# A nanobody against the RadC surface

The surface covered by this nanobody was made mostly of loops, bordered by pieces of strand and helix. It belonged to the DNA repair protein RadC from Sphingomonadales, and the sequence used may be just one domain. All structures and binding effects described here were computed, and none was measured.

Target sequence: MTMLHALRTQLGQTPILSTSEALTNYLFASMAYNAIEHLRVLFLNSTNRLLRDEVMARGTVNQAPLYPREILKRALELGATALIVVHNHPSGDPTPCQADVKATAHLAAAARALDIAVHDHLIVARTGWRSLRAEGLI

Starting nanobody: QVQLVESGGGLVQPGGRLRLSCAASGFTFSEAHMQWYRQSPGTERELVAAITPRGTRTDYGDSVKGRFTISRDNAKTTVYLEMNSLKPEDTATYYCSASDAYGEYWGRGTQVTVSS

The two are predicted to dock like this:
Amino acid sequence: MTMLHALRTQLGQTPILSTSEALTNYLFASMAYNAIEHLRVLFLNSTNRLLRDEVMARGTVNQAPLYPREILKRALELGATALIVVHNHPSGDPTPCQADVKATAHLAAAARALDIAVHDHLIVARTGWRSLRAEGLI
Amino acid sequence: QVQLVESGGGLVQPGGRLRLSCAASGFTFSEAHMQWYRQSPGTERELVAAITPRGTRTDYGDSVKGRFTISRDNAKTTVYLEMNSLKPEDTATYYCSASDAYGEYWGRGTQVTVSS
């Protein structure tokens, strides 16, 4: 709790970048050991500062769904103009699958129509994390 | 290499007008949020205006709202700041800034001086 609280506080002090150590340390501490998949969205303003950090969906023992309508509805409510999508793999393997890539592309297309940027999709697991953008998948 | 080059600053009398331009290169301009910041000596840098990648949403600092207008031309990879009804307190170095998925980028700034 104390370490997670300190990591969360650090995020609020600077712009959020999907490859930053501050963000990846926070996400690892909060999600890497979850027993089920959580889909989390970081809602950002136009200068990449964090407006909200929310879990948008959970799986039971299966993948958490990515629902563009619900994510974009929330983004509009918050005044967000950029997003980072995050989910964990309880298996311990952060490797993106085609379903992740396809769902992210669908979200990005819908978000772009509303002038909202999807900066990245991060996958977090016990063994590490992967960025779809860094891997050229989005 | 990312470059942001501001122009259009200068000396102007109170009540006057200026138009700042910022020419951008080295990144995907049409996917970046663009901003103008300003800073006076001894103060913190403050956000003046921001605009979304497609230009459908703009935000302004309270002290400039109604007087300044941000716009962008994605075909020319340029962002503008139209400044009207200028006041001595608008005197500052104005910086163009961009934010995208990879980070933030800054210009070198252009000086605006409002003085009689």
């Amino acid at each position: 709790m104390t370490m997670l609280h300190a990591l969360r506080t650090q995020l609020g002090q600077t712009p959020i970048l999907s490859t930053s150590e501050a963000l990846t340390n926070y996400l690892f501490a909060s999600m890497a050991y979850n027993a089920i998949e959580h889909l989390r969205v970081l809602f950002l303003n136009s200068t990449n500062r964090l407006l909200r950090d929310e879990v948008m969906a959970r799986g039971t023992v299966n993948q958490a769904p990515l629902y563009p309508r619900e994510i974009l509805k929330r983004a509009l409510e918050l005044g967000a103009t950029a997003l980072i999508v995050v989910h964990n793999h309880p298996s311990g393997d952060p490797t993106p699958c085609q379903a992740d890539v396809k769902a992210t592309a669908h979200l990005a297309a819908a978000a772009r129509a509303l002038d909202i940027a999807v900066h990245d999709h991060l996958i977090v697991a016990r063994t590490g994390w992967r960025s779809l953008r860094a891997e050229g998948l989005i | 290499q990312v470059q942001l080059v501001e122009s259009g600053g200068g000396l102007v009398q109170p009540g006057g007008r200026l138009r700042l331009s910022c020419a951008a290169s080295g990144f995907t301009f049409s996917e970046a949020h663009m901003q103008w910041y300003r800073q006076s000596p001894g103060t913190e840098r403050e956000l003046v205006a921001a605009i979304t990648p497609r230009g459908t949403r703009t935000d302004y600092g309270d002290s400039v709202k109604g007087r300044f207008t941000i716009s962008r031309d994605n075909a020319k990879t340029t962002v503008y700041l139209e400044m009207n009804s200028l006041k001595p307190e608008d005197t500052a170095t104005y910086y163009c800034s961009a934010s995208d998925a990879y980070g933030e980028y800054w210009g070198r700034g252009t000086q605006v001086t409002v003085s009689s």

Residues are numbered sequentially along each chain, without an antibody numbering scheme. At each step, a script made one or more swaps in the template, meaning the best binder so far.

## The CDR loops across the patch

We began in the binder's CDR3, changing aspartate 100 to glycine and tyrosine 102 to glycine. Asp100 had hydrogen-bonded through its backbone to RadC Asn48, and Tyr102 had rested against RadC Arg133. Computed binding went down sharply. The glycines hardly reached the target and the pose shifted, perhaps because the loop had become too flexible.

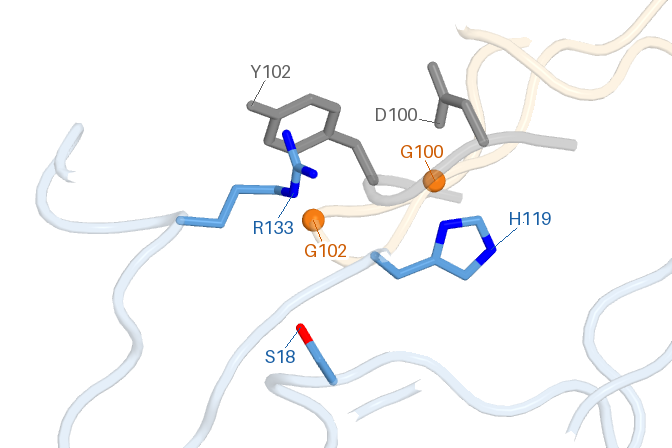
Aspartate 100 to glycine and tyrosine 102 to glycine near RadC Ser18, His119 and Arg133, with old side chains gray, new ones orange and target residues blue. Only one of the repeated predictions is pictured each time, with dashes for its possible hydrogen bonds; a bond that most other predictions lack is treated as absent in the text.

The next step changed threonine 52 to valine and alanine 101 to leucine. Thr52 had touched RadC Thr81 and hydrogen-bonded to its Asp115, while Ala101 lay against the target's His119 and Arg133. The pair was predicted to be very harmful, and no reliable pose emerged. Valine lacks threonine's hydroxyl and leucine needs more room than alanine, so either could have been responsible.

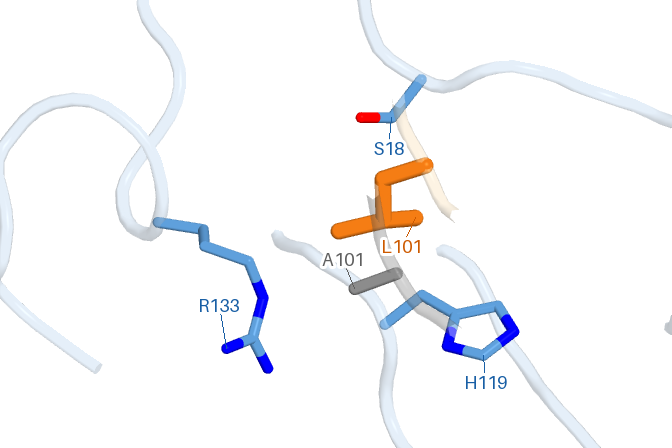
Alanine 101 to leucine, with RadC Ser18, His119 and Arg133.

In CDR1, we changed histidine 33 to glutamine. The histidine had touched RadC Ser46 and Thr81, hydrogen-bonding to both the side chain and backbone of the latter. This was a poorer predicted binder. Glutamine bonded to the target's Asn48, Thr81 and Asn45 backbone, but gave up the packing and backbone bond at Thr81. That trade apparently did not pay in this setting.

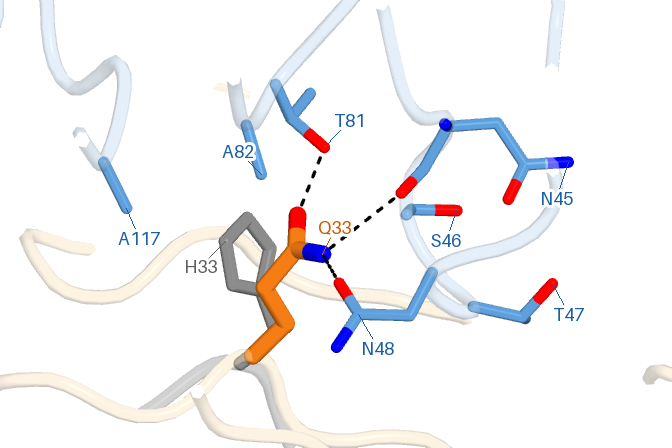
Histidine 33 to glutamine, with RadC Asn45, Ser46, Asn48 and Thr81.

Then came arginine 57 to lysine and glycine 103 to glutamate. Arg57 had leaned on RadC Gly79, and Gly103 had only grazed RadC Leu17. The swaps were predicted to be harmless but no real help, so the template stayed. Lysine kept the positive charge and touched both Gly79 and Thr81, while glutamate still hardly reached Leu17. Gains and losses elsewhere may have cancelled.

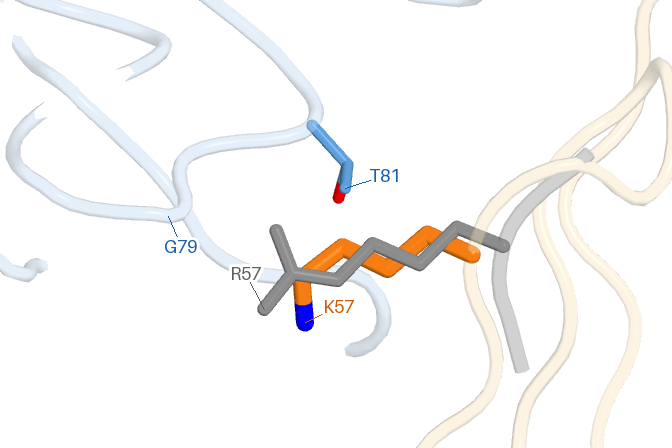
Arginine 57 to lysine, with RadC Gly79 and Thr81.

## Around RadC Asp115 and Asn48

Histidine 33 to glutamine returned, now with threonine 56 to leucine. His33 had sat against RadC Ser46 and Thr81, and Thr56 had packed against RadC Asp115, bonding to it through both backbone and side chain. This design came out ahead in the prediction and became the template. Gln33 made the same contacts as before. Leu56 kept the backbone bond and the packing, and the binder's Thr52 now also pressed against Asp115. Since glutamine alone had lost ground, leucine made the difference in this pairing, possibly by fitting the loop more snugly around the aspartate.

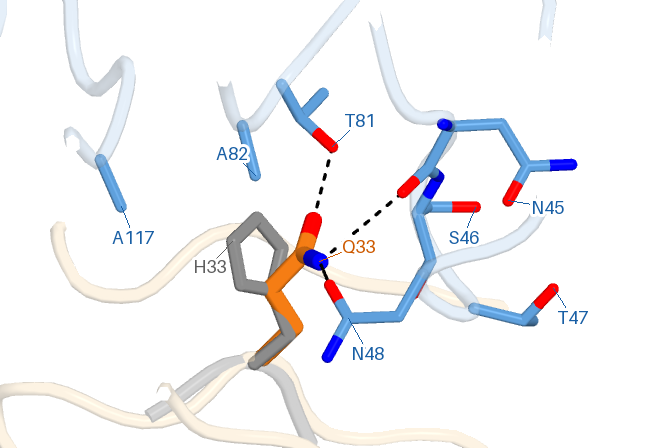
Histidine 33 to glutamine, with RadC Asn45, Ser46, Asn48 and Thr81.

On that template we changed arginine 57 to methionine and serine 99 to aspartate. Arg57 had contacted RadC Gly79, while Ser99 had just brushed the target's Thr47 and Asn48. The pair was expected to reduce affinity greatly, and the binder could not be placed with confidence. One swap removed a positive charge and the other added a negative one, but their effects could not be separated here.

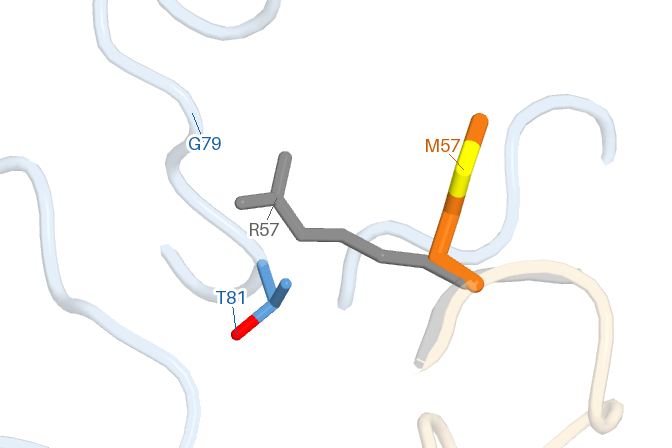
Arginine 57 to methionine, laid onto the template's pose, with RadC Gly79 and Thr81.

Serine 99 to aspartate was then tried alone, at the same faint contact with RadC Thr47 and Asn48. Computed binding again fell steeply, with no dependable pose. This swap was therefore enough to cause such a loss. A plausible reason is the cost of taking a carboxylate out of water beside uncharged target residues.

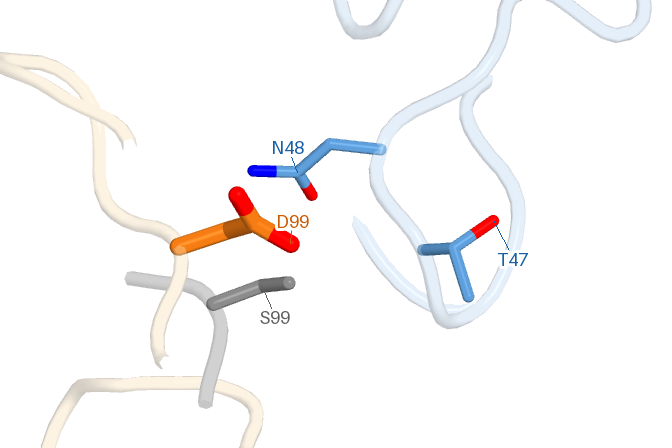
Serine 99 to aspartate, with RadC Thr47 and Asn48.

## The side facing RadC Arg112 and Arg133

The following step combined leucine 56 to arginine, alanine 101 to valine and tyrosine 102 to arginine. Leu56 had held RadC Asp115, Ala101 had touched the target's His119 and Arg133, and Tyr102 had both packed against and hydrogen-bonded to that arginine. The variant came out far behind in the prediction and had no convincing pose. Charge repulsion from RadC Arg133 or crowding at binder position 101 may have contributed.

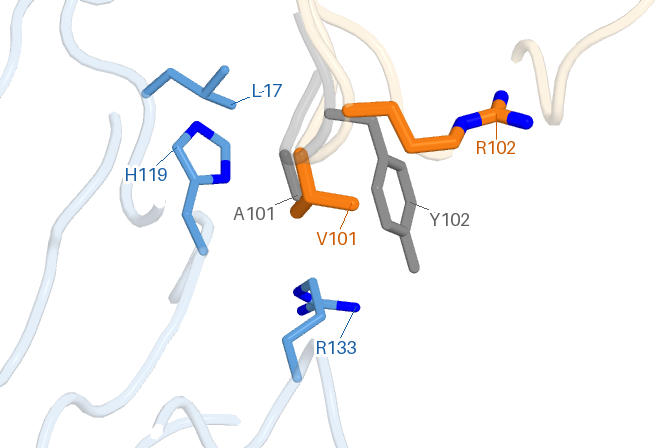
Alanine 101 to valine and tyrosine 102 to arginine, laid onto the template's pose, with RadC Leu17, His119 and Arg133.

Back in CDR1, we changed serine 30 to aspartate, where the serine had only skimmed RadC Arg112. The swap was predicted to be helpful and was carried forward. Asp30 made no consistent contact with the target, so the contacts did not explain the gain. Longer-range attraction to the arginine was one possibility.

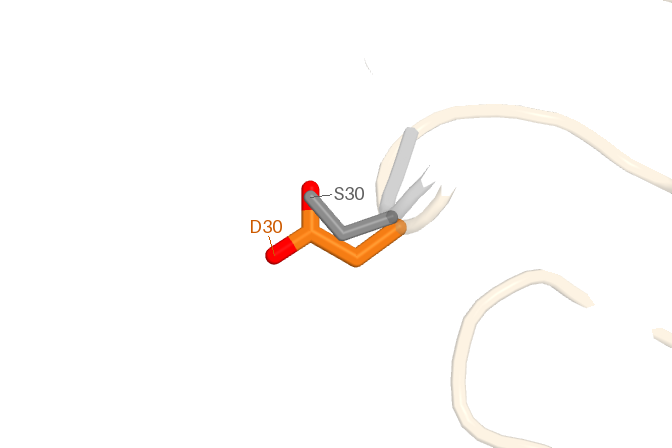
Serine 30 to aspartate, with no target residue close enough to be drawn.

## CDR2 and CDR3 along the target's loops

Next were alanine 32 to tyrosine, proline 53 to valine and serine 99 to aspartate. Ala32 had made no lasting contact, Pro53 had grazed RadC Asp115, and Ser99 had grazed RadC Thr47 and Asn48. The result was a much poorer predicted binder. Tyr32 barely reached the target's Arg133, Val53 engaged its Asp115 and Ala117, and Asp99 touched its Leu17 and bonded to its Asn48. However, CDR2 lost contacts with RadC Arg112, Asp115 and Gly79. Asp99 was the natural suspect, given its effect alone.

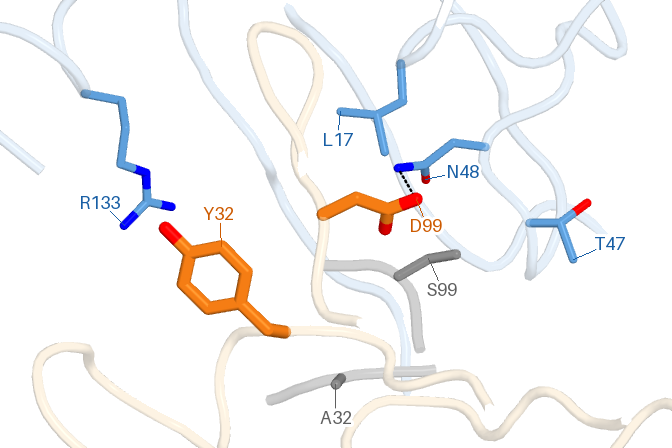
Serine 99 to aspartate and alanine 32 to tyrosine, with RadC Leu17, Thr47, Asn48 and Arg133.

We then tried just proline 53 to valine and serine 99 to aspartate, replacing the light contacts with RadC Asp115, Thr47 and Asn48. Computed binding went down a long way. Valine hardly touched the target, Asp99 again bonded to RadC Asn48, and the binder's Asp100 lost its backbone bond to that residue. The new hydrogen bond apparently did not repay the cost of the aspartate.

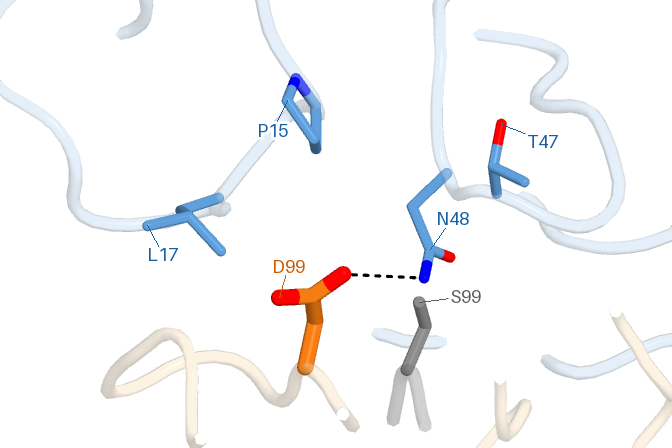
Serine 99 to aspartate, with RadC Pro15, Leu17, Thr47 and Asn48.

Another step joined proline 53 to valine and serine 99 to aspartate with aspartate 100 to leucine. The first two positions had been marginal contacts, while Asp100 had bonded through its backbone to RadC Asn48. This too was expected to reduce affinity severely. Val53 packed against the target's Asp115, Asp99 bonded to its Asn48, and Leu100 only brushed its Leu17. Removing the neighboring charge did not rescue Asp99, which suggested that repulsion between the two aspartates was not the whole problem.

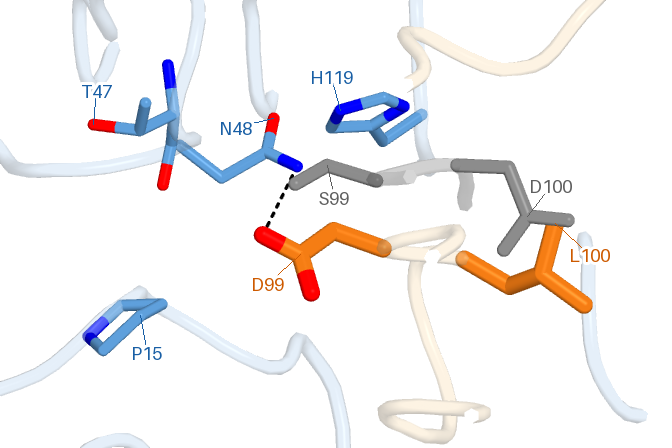
Serine 99 to aspartate and aspartate 100 to leucine, with RadC Pro15, Thr47, Asn48 and His119.

## Where CDR1 and CDR2 meet the target

Alanine 32 to tyrosine was tested alone, at a position that had no regular target contact. It was predicted to be harmful. The ring found no partner, and despite some new packing elsewhere, the binder lost Thr52's packing against RadC Asp115 and Asp100's bond to RadC Asn48. The added bulk may have nudged the neighboring loops.

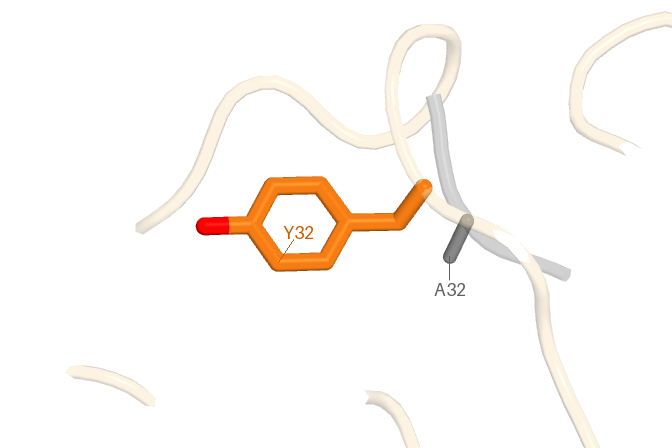
Alanine 32 to tyrosine, with no target residue close enough to be drawn.

We next changed threonine 52 to glycine, proline 53 to phenylalanine and tyrosine 102 to glutamate. Thr52 had held RadC Thr81 and Asp115, Pro53 had skimmed that aspartate, and Tyr102 had engaged RadC Arg133. The design fell far behind in the prediction. Phe53 spread over the target's Arg112, Asp115, Ile116 and Ala117, but Gly52 and Glu102 scarcely made contact, and the binder's Gln33 lost two hydrogen bonds. The ring's broad contact probably could not make up for those losses.

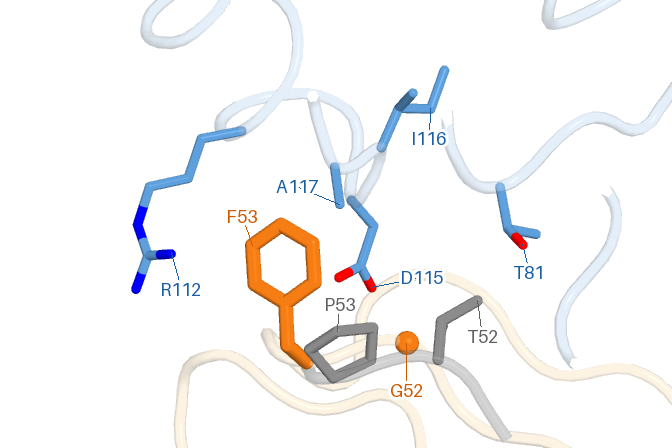
Proline 53 to phenylalanine and threonine 52 to glycine, with RadC Thr81, Arg112, Asp115, Ile116 and Ala117.

Then we combined alanine 32 to tyrosine, proline 53 to valine and aspartate 100 to leucine. Ala32 had been out of steady contact, Pro53 had lightly met RadC Asp115, and Asp100 had made its backbone bond to RadC Asn48. Computed binding went up, and this became the template. Tyr32 now packed against the target's His119 and Val53 against its Asp115, while Leu100 barely met its Leu17. The binder's Asp30 reached RadC Arg112, and its Glu31 formed a salt bridge with RadC Arg133. Some contacts were lost, including Ala101's with RadC His119, so the tyrosine may have taken over that role. No single swap could be credited.

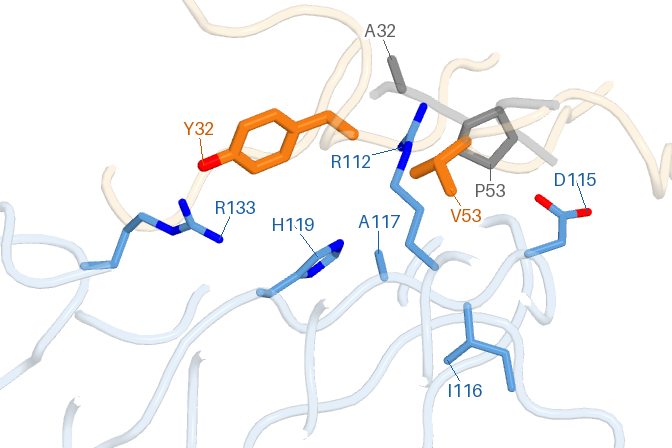
Proline 53 to valine and alanine 32 to tyrosine, with RadC Arg112, Asp115, His119 and Arg133.

## The interface as a whole

That design was the best overall, a far better predicted binder than the start, with a confidently modelled interface. It carried Asp30, Tyr32, Gln33, Val53, Leu56 and Leu100.

Final nanobody: QVQLVESGGGLVQPGGRLRLSCAASGFTFDEYQMQWYRQSPGTERELVAAITVRGLRTDYGDSVKGRFTISRDNAKTTVYLEMNSLKPEDTATYYCSASLAYGEYWGRGTQVTVSS

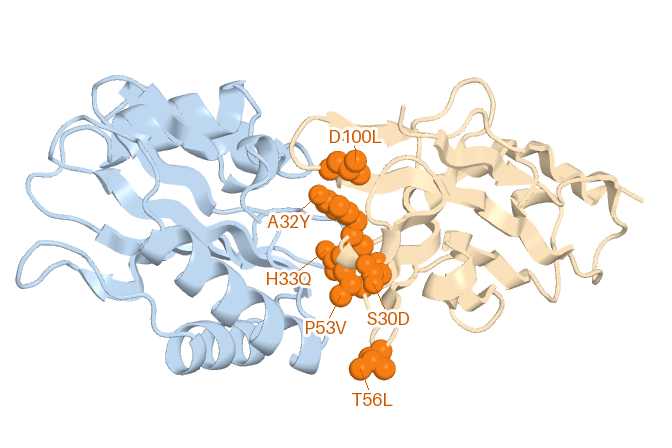
The whole final complex, with the target pale blue, the binder pale orange and the side chains that differ from the start as orange spheres.

The predictions favored a CDR2 wrapped around RadC Asp115, with hydrogen bonds from the binder's Thr52 and loop backbone, and nonpolar packing from Val53 and Leu56. They favored acidic side chains at binder positions 30 and 31, opposite RadC Arg112 and Arg133. The target's polar loop from Asn45 to Asn48 suited neutral hydrogen-bonding groups such as the binder's Gln33 and Gln35. Gln33 and Tyr32 were favored only in combination with other swaps.

In CDR3, the predictions favored keeping Ser99 and the small Ala101, whose backbone bonded to RadC Ser18 and Thr19. The clearest thing to avoid was aspartate at binder position 99. Replacing the binder's Thr52 or Tyr102, or enlarging Ala101, also always accompanied large predicted losses, although those swaps were never tested alone.